The surface this nanobody covered on its target, a C-type lectin domain-containing protein from Cypriniformes, consisted mostly of loops, with a few strand residues alongside. It was rich in tyrosines, interspersed with hydrophobic side chains, arginines and an aspartate.

Target sequence: MLILAGLFWSSSALSRPYHYINVRMSWPETQSYCRERFTDLATVDSMDDVNRLVNIVDAGYSGSVWIGLKRGTQKRWGWSNGENTTSQYYNWASGQPNEDGDCVSSYSGSWYDMPCNHLRYFTCYSGNTAYLIRSAKTWSDAQSFCRQHYTDLPTIHNSVQNNQINQILLSGYYIWIGLFLHSWEWSDKWILFFRHWAAGQPSQSSGSGDCVGMSKTNSGRWAQYSCDLQSPFICHG

Starting nanobody: QVQLQESGGGLVQPGGSLRLSCAASGSVSDIREMGWYRQPPGKQREWVATIEIGGDTFYADSVKGRFAISRDNAKNTVYLQMNDLKPEDTAVYYCNAYTPAGHSWGQGTQVTVSS

Predicted structure:
């Protein structure tokens, strides 16, 4: 029988030591501090990570703490399943993307960028099969639903796959697919797969801030802030 | 080239009702969905409600159960029935139509909920 064969090794390999630093600094200062003394500002990649972060923040502290998430200087289209934009296949409708939003819907097989917080029906992939879900959700909630009940929101590599999805789409509706505009980056360059944004975050308006804090009193949820805000922070490493 | 004209805004007491109207003209056959947004004082514009061409309606959590969006296809008009109004519903309300060419917006109509 497996003794210690990976029983908590995978947990330990996926768990990074977190260090709560109760000194107020701007986000760039906290990044430098963490890189000098540890590895980097904290990366959060699971609910286990969220729970560990929440547990190390001082019990009486009700503000936000910096984590390693920051808006990148370059936006790139990416798929929910973690594939980067190396795929050369897109099926944008004429005049799209038009900067309407950071999430992508399909209308009869043609793609439109749209605000991620709107409620839309969506599709989920499982294996090579797409399923239409007639329960309207935001893009993030649709992603969570697909990851929980299927595999993920669809990744579409070619016209054959796009046509297969189009066969199940509801005519006259914009339907979420797995494409989104990737504008947030972890300081340590870890892939942005896991998301734990607070309600209404990230804001669709400019000027809301380029750096991300976590709130213990809001279940470890993330919100954007001005990078100049001085706040306690969490390092990993 | 869809043109939108809102009407029906005004001052109302808490708990009251208003009905907003949005008449669409121009290339109305291009419209794929219509909806309402609002911009509260000092805040960013936020989505309120959508009606799809197929008739399904969707609402932001803050208005669900109190607001109802509907459409009269013969008049190319969308309505927002707002019931049980609260001071936090105070905003400029904008009608929106989405077409393949993008969004078309009305000029906005002010709704003020105050005693």
């Amino acid at each position: 029988m497996l003794i210690l064969a990976g029983l908590f090794w995978s947990s330990s390999a996926l768990s990074r030591p977190y260090h709560y630093i109760n000194v107020r600094m701007s986000w760039p200062e906290t990044q430098s501090y963490c890189r000098e003394r540890f590895t980097d500002l904290a990366t959060v990649d699971s609910m286990d990570d969220v729970n560990r972060l929440v547990n190390i923040v001082d019990a009486g502290y009700s503000g936000s703490v910096w984590i390693g998430l920051k808006r990148g200087t370059q936006k790139r289209w990416g798929w929910s399943n973690g594939e980067n934009t190396t795929s050369q296949y897109y099926n944008w409708a004429s005049g799209q993307p038009n900067e309407d939003g950071d999430c992508v819907s399909s209308y009869s097989g043609s793609w439109y960028d749209m605000p991620c917080n709107h409620l839309r029906y969506f599709t989920c992939y499982s294996g090579n099969t797409a399923y239409l879900i007639r329960s309207a959700k935001t893009w993030s909630d649709a992603q969570s639903f697909c990851r929980q009940h299927y595999t993920d929101l669809p990744t579409i590599h070619n016209s054959v796959q796009n046509n297969q999805i189009n066969q199940i789409l509801l005519s006259g509706y914009y339907i979420w697919i797995g494409l989104f505009l990737h504008s947030w980056e972890w300081s340590d360059k870890w892939i942005l797969f896991f998301r734990h944004w607070a309600a209404g975050q990230p804001s669709q308006s400019s000027g809301s801030g380029d750096c991300v804090g976590m709130s213990k009193t809001n279940s470890g949820r993330w919100a954007q802030y001005s990078c100049d805000l001085q706040s306690p922070f969490i390092c990993h490493g | 080239q869809v043109q939108l004209q809102e009407s029906g805004g005004g001052l109302v007491q808490p708990g009251g009702s208003l009905r907003l109207s949005c008449a669409a003209s121009g290339s109305v056959s291009d419209i794929r969905e219509m909806g309402w947004y609002r911009q509260p004082p000092g805040k960013q514009r936020e989505w309120v409600a959508t009606i799809e061409i197929g008739g399904d309606t969707f609402y932001a959590d803050s208005v669900k159960g109190r607001f109802a969006i509907s459409r009269d296809n013969a008049k190319n008009t969308v309505y927002l029935q707002m019931n049980d109004l609260k001071p936090e519903d105070t905003a400029v309300y904008y009608c929106n139509a989405y077409t393949p060419a993008g969004h078309s917006w009305g000029q906005g109509t002010q709704v003020t909920v105050s005693s």

Every structure and binding effect described here came from computation, and none was measured. Numbering runs sequentially along each chain, without an antibody scheme. All mutations were in the binder, and each candidate was compared with the baseline, meaning the best design up to that point.

## Candidate 1: position 32

Arg32Ile, in CDR1, gave a large predicted loss. The arginine had rested against target Tyr107 and Tyr174 and hydrogen-bonded to Tyr112 and Tyr174. With isoleucine, no reliable binding pose emerged, perhaps because a short, branched side chain fits poorly against these rings.

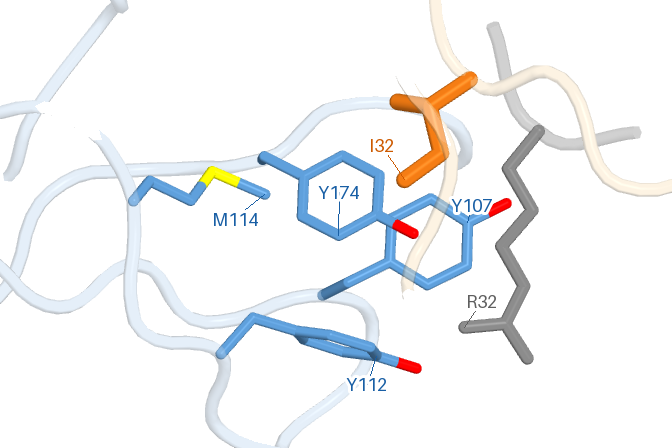
Arg32Ile near target Tyr107, Tyr112 and Tyr174, with the old side chain gray, the new one orange and target residues blue. Here and below, any dashes link polar atoms that lie close in one sampled model; the text follows the consensus of the predictions, so the two can differ.

## Candidate 2: positions 32 and 52

Arg32Phe + Glu52Ala ranked higher than the starting design. Phe32 gave up the arginine's hydrogen bonds but lay against target Tyr107, Tyr112 and Tyr174, plausible partners for an aromatic ring. In CDR2, Ala52 lost a salt bridge to target Arg120 while staying against Tyr173, which gained contacts with binder Gly54, Asp56 and Phe58. Neither mutation was tested alone, and both entered the baseline.

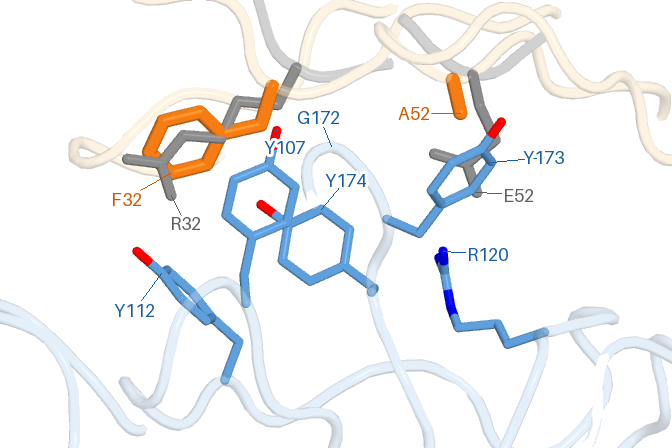
Arg32Phe + Glu52Ala with target Tyr107, Tyr112, Arg120, Tyr173 and Tyr174.

## Candidate 3: positions 56 and 100

Asp56Arg + Pro100Arg scored far below the baseline and could not be placed with confidence. Asp56, in CDR2, had hydrogen-bonded to target Tyr121 and Tyr173, whereas Pro100, in CDR3, only grazed target Ser94. A positive charge near target Arg134 may have been repelled, although either mutation could have contributed.

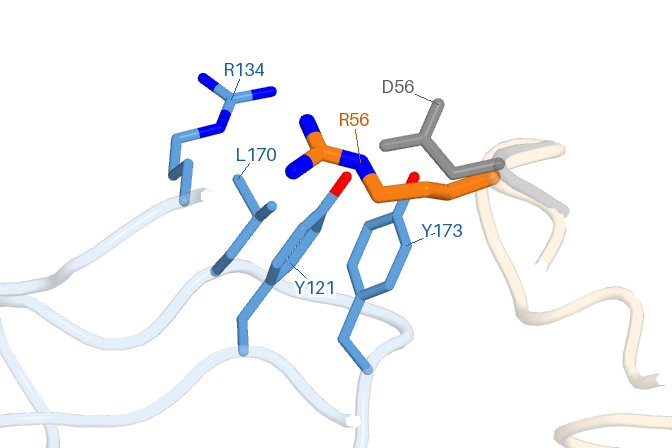
Asp56Arg laid onto the baseline pose, beside target Tyr121, Arg134 and Tyr173.

## Candidate 4: positions 56 and 58

The predicted effect of Asp56Asn + Phe58Trp was strongly negative, leaving no dependable pose. Binder Phe58 had nestled among target Tyr121, Ala136 and Tyr173, where tryptophan may have been too bulky. Asparagine also removed the charge at position 56 and could have disturbed its hydrogen bonds.

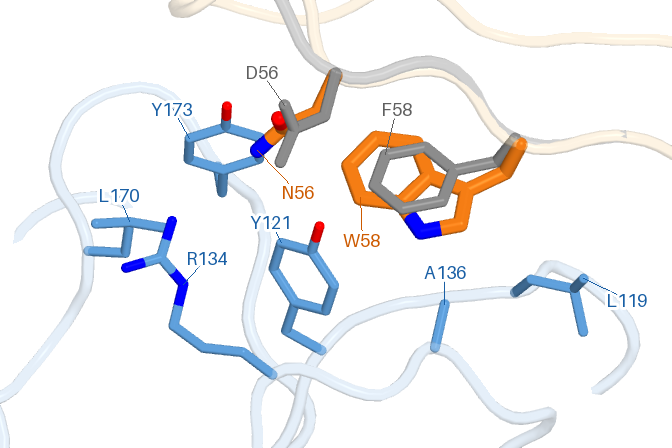
Asp56Asn + Phe58Trp overlaid on the baseline pose, with target Tyr121, Arg134, Ala136 and Tyr173.

## Candidate 5: positions 33 and 55

Glu33Val + Gly55Asp was a much poorer predicted binder, with no convincing pose. Glu33, in CDR1, had touched target Tyr174 and formed a salt bridge with Arg120, which valine cannot make. Binder Gly55 only brushed target Tyr173, but replacing it may also have strained CDR2.

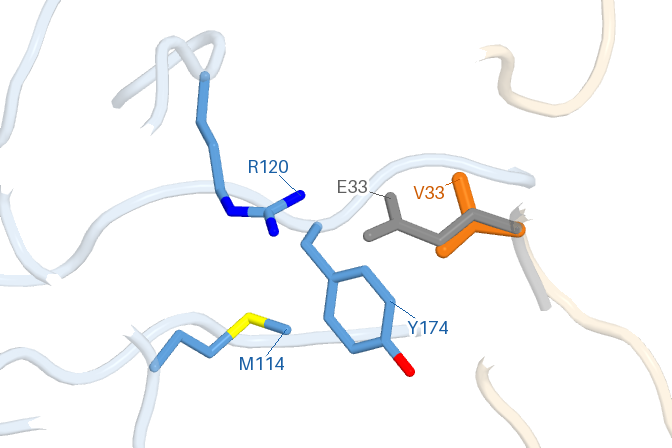
Glu33Val placed on the baseline pose, near target Met114, Arg120 and Tyr174.

## Candidate 6: positions 32 and 98

Phe32Tyr + Tyr98Phe ranked far lower and yielded no trustworthy pose. The pair added a hydroxyl beside the target's tyrosines and removed one from CDR3. Binder Tyr98 had hydrogen-bonded to target Gln96 while leaning on Tyr112, Met114 and Tyr174, so losing its polar tip was one possible cause.

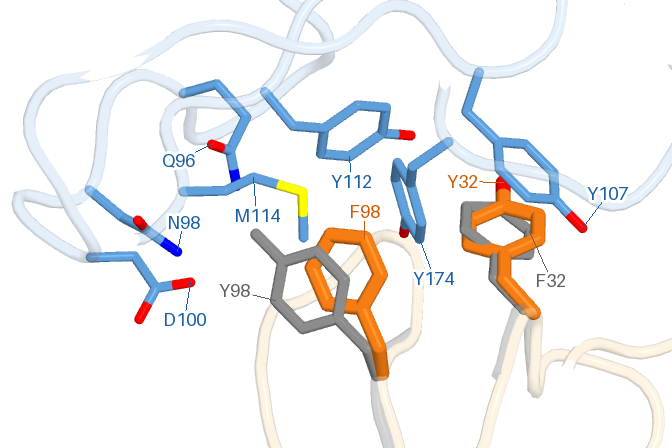
Phe32Tyr + Tyr98Phe laid onto the baseline pose, among target Gln96, Tyr107, Tyr112, Met114 and Tyr174.

## Candidate 7: position 98

Tyr98Val alone produced a large predicted loss, and the complex could not be modelled reliably. Valine cannot make the tyrosine's hydrogen bond and was probably too short to cover target Tyr112, Met114 and Tyr174.

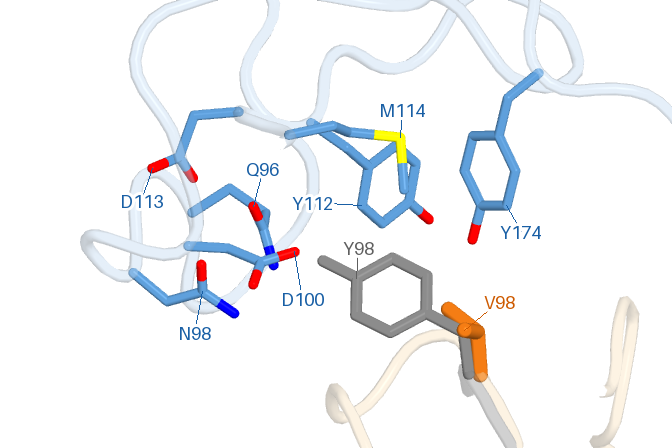
Tyr98Val overlaid on the baseline pose, with target Gln96, Tyr112, Met114 and Tyr174.

## Candidate 8: position 30

Asp30Ser scored about level with the baseline and was not kept. Neither side chain made a lasting target contact from this CDR1 position, which probably explained the tolerance.

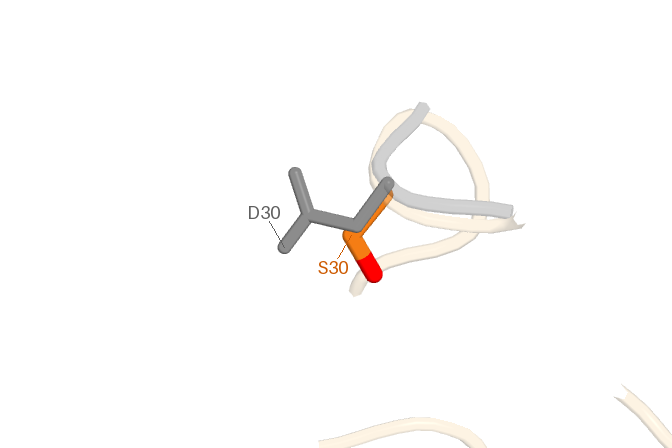
Asp30Ser, with no target residue close enough to draw.

## Candidate 9: position 59

Tyr59Met, in CDR2, brought a predicted gain and joined the baseline. Both tyrosine and methionine only skimmed target Leu119, so the contacts did not explain the improvement.

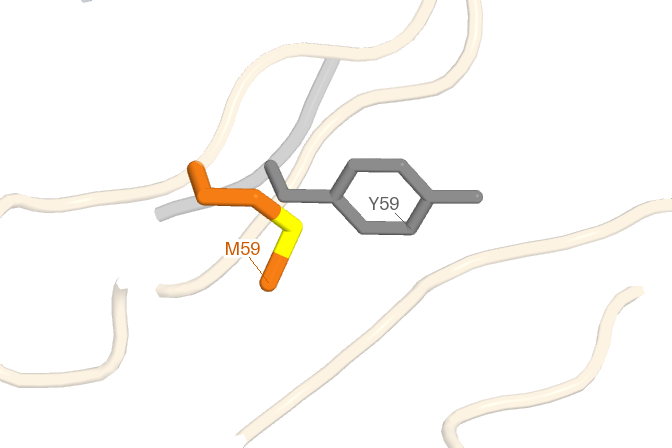
Tyr59Met, with no target residue near enough to be shown.

## Candidate 10: positions 32 and 98

Phe32Leu + Tyr98Leu scored below the baseline. Leu32 still met target Tyr107 and Tyr174. Leu98 retained only target Tyr174, losing Tyr112, Met114 and the hydrogen bonds that the tyrosine had by then made to target Gln96 and Asn98. CDR2 also lost backbone hydrogen bonds, and new contacts from binder Thr99 and Pro100 apparently failed to compensate.

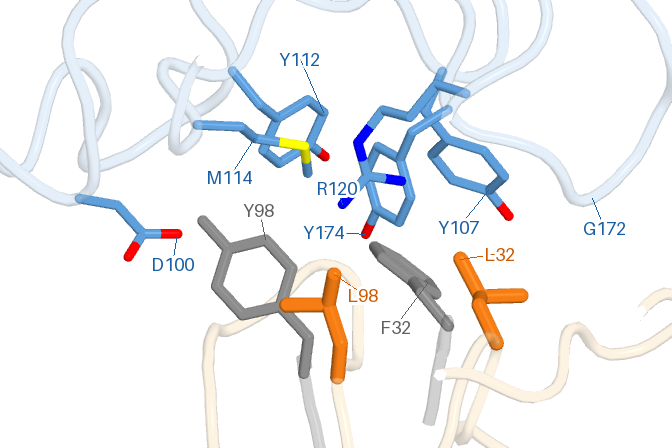
Phe32Leu + Tyr98Leu beside target Tyr107, Tyr112, Met114 and Tyr174.

## Candidate 11: positions 32 and 54

Phe32Tyr + Gly54Leu was a poorer predicted binder. Tyr32 kept the same partners as phenylalanine. Leu54 pressed against target Tyr173 but lost the glycine's backbone hydrogen bonds to Gly172 and Tyr173, while binder Asp56 and Phe58 each lost a contact with that tyrosine. This suggested a disturbed CDR2, though the mutations were not separated.

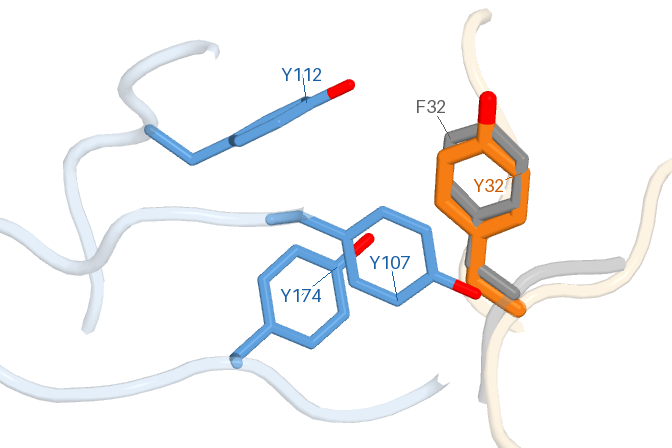
Phe32Tyr with target Tyr107, Tyr112 and Tyr174.

## Candidate 12: positions 53 and 98

For Ile53Gly + Tyr98Arg, the predicted effect was positive, and both were carried forward. Where Ile53 had rested on target Gly172, Gly53 formed a backbone-to-backbone hydrogen bond with it.

Arg98 gave up target Gln96, Asn98 and Tyr112, kept Met114 and Tyr174, and gained a salt bridge to Asp100. Arginine's long stem and charged tip may have suited this mixed patch, despite the like charge of target Arg120 nearby. Binder Phe58 also lost contact with target Leu119. Either mutation, or both, could have supplied the gain.

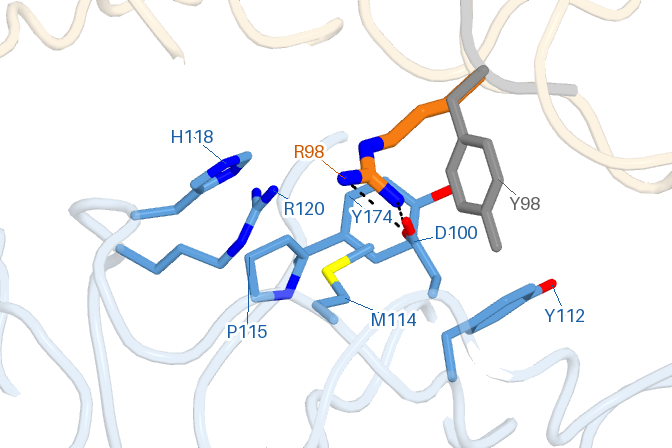
Tyr98Arg among target Asp100, Met114, Arg120 and Tyr174.

## Candidate 13: positions 53 and 56

Gly53Asp + Asp56Trp ranked much lower, with no credible pose. In this baseline, Asp56 formed a salt bridge to target Arg134 as well as hydrogen bonds to Tyr121 and Tyr173, a network that bulky, neutral tryptophan was unlikely to preserve. Asp53 may also have hindered the close approach to target Gly172.

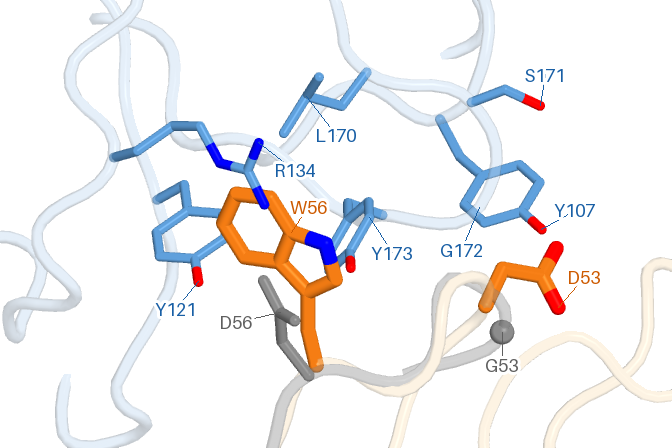
Gly53Asp + Asp56Trp laid onto the baseline pose, near target Tyr121, Arg134, Gly172 and Tyr173.

## Candidate 14: positions 55 and 56

Gly55Ser + Asp56Thr led to a predicted loss. Thr56 still hydrogen-bonded to target Tyr173 but lost Tyr121 and the Arg134 salt bridge, and Ser55 found no stable partner. Binder Gly54 and Phe58 lost contacts too, suggesting that the effect spread along the loop.

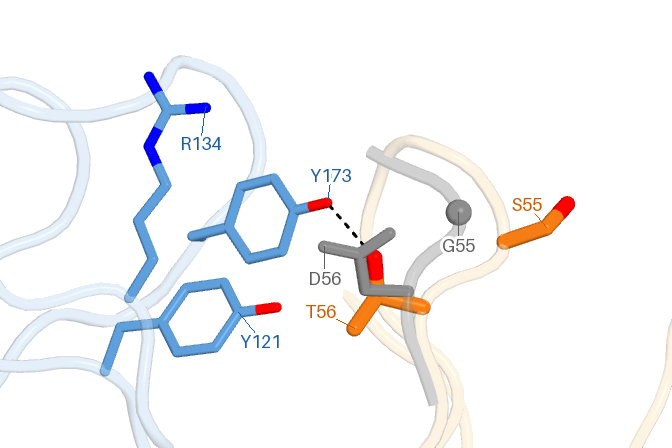
Gly55Ser + Asp56Thr with target Tyr121, Arg134 and Tyr173.

## Candidate 15: positions 32 and 103

Phe32His + His103Gln left the ranking essentially unchanged, so the baseline stood. His32 held a flat ring against target Tyr107 and Tyr174 and added a hydrogen bond to the latter. In CDR3, Gln103 preserved the hydrogen bond to target Asp100 but lost the packing. The mutations may have been individually neutral or may have offset each other.

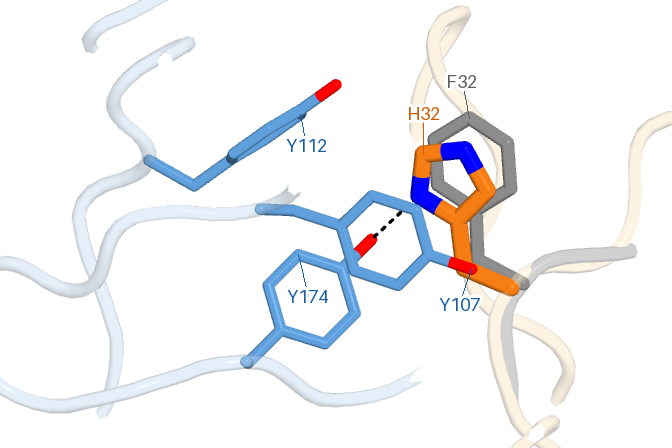
Phe32His beside target Tyr107, Tyr112 and Tyr174.

## Candidate 16: positions 33 and 54

Glu33Asp + Gly54Leu scored far below the baseline. Asp33 retained both the salt bridge to target Arg120 and the contact with Tyr174. Leu54 lost the glycine's backbone hydrogen bonds and hardly reached target Tyr173, which also lost contacts with binder Asp56 and Phe58. The resemblance to candidate 11 pointed toward Gly54Leu, although the shorter acid could have added to the loss.

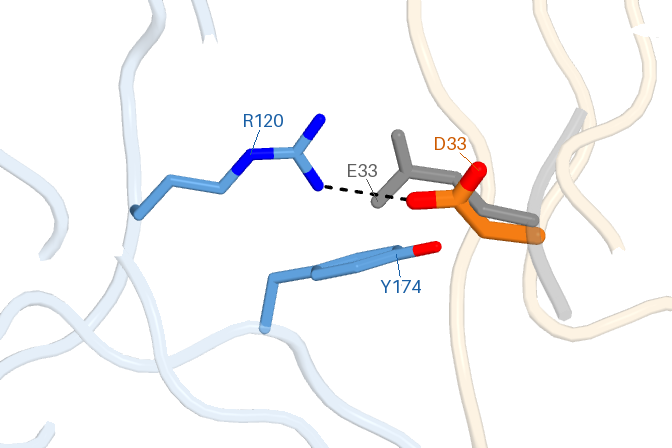
Glu33Asp with target Arg120 and Tyr174.

## The resulting design

The best design was candidate 12, carrying Arg32Phe + Glu52Ala + Ile53Gly + Tyr59Met + Tyr98Arg. It was a far better predicted binder than the start, with a confidently modelled interface.

Final sequence: QVQLQESGGGLVQPGGSLRLSCAASGSVSDIFEMGWYRQPPGKQREWVATIAGGGDTFMADSVKGRFAISRDNAKNTVYLQMNDLKPEDTAVYYCNARTPAGHSWGQGTQVTVSS

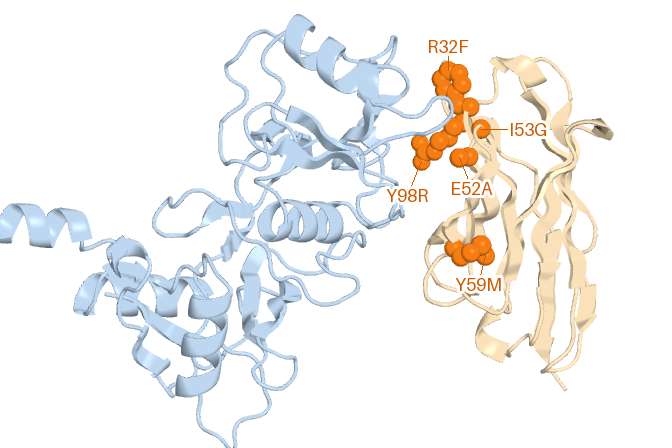
The whole final complex, with the target pale blue, the binder pale orange and side chains that differ from the start as orange spheres.

The predictions favored a compact CDR2 lying close to target Gly172 and Tyr173, with alanine at binder position 52 and glycines at 53 and 54. Beside them, binder Asp56 supplied a small acid for target Tyr121, Arg134 and Tyr173, and Phe58 supplied aromatic packing. Methionine was preferred to tyrosine at 59 for no evident reason.

In CDR1, they favored a flat ring at 32, phenylalanine or possibly histidine, and glutamate at 33 facing target Arg120. In CDR3, position 98 did best with a long, polar-tipped side chain, arginine or tyrosine, while 103 offered a hydrogen bond to target Asp100. Framework Tyr37 and Trp47 covered the patch around target His118 but were never varied.

The clearest things to avoid were short, branched side chains at binder positions 32 and 98. Every candidate that replaced Glu33, Gly54, Gly55, Asp56 or Phe58 also ranked lower, although that evidence came entirely from paired mutations.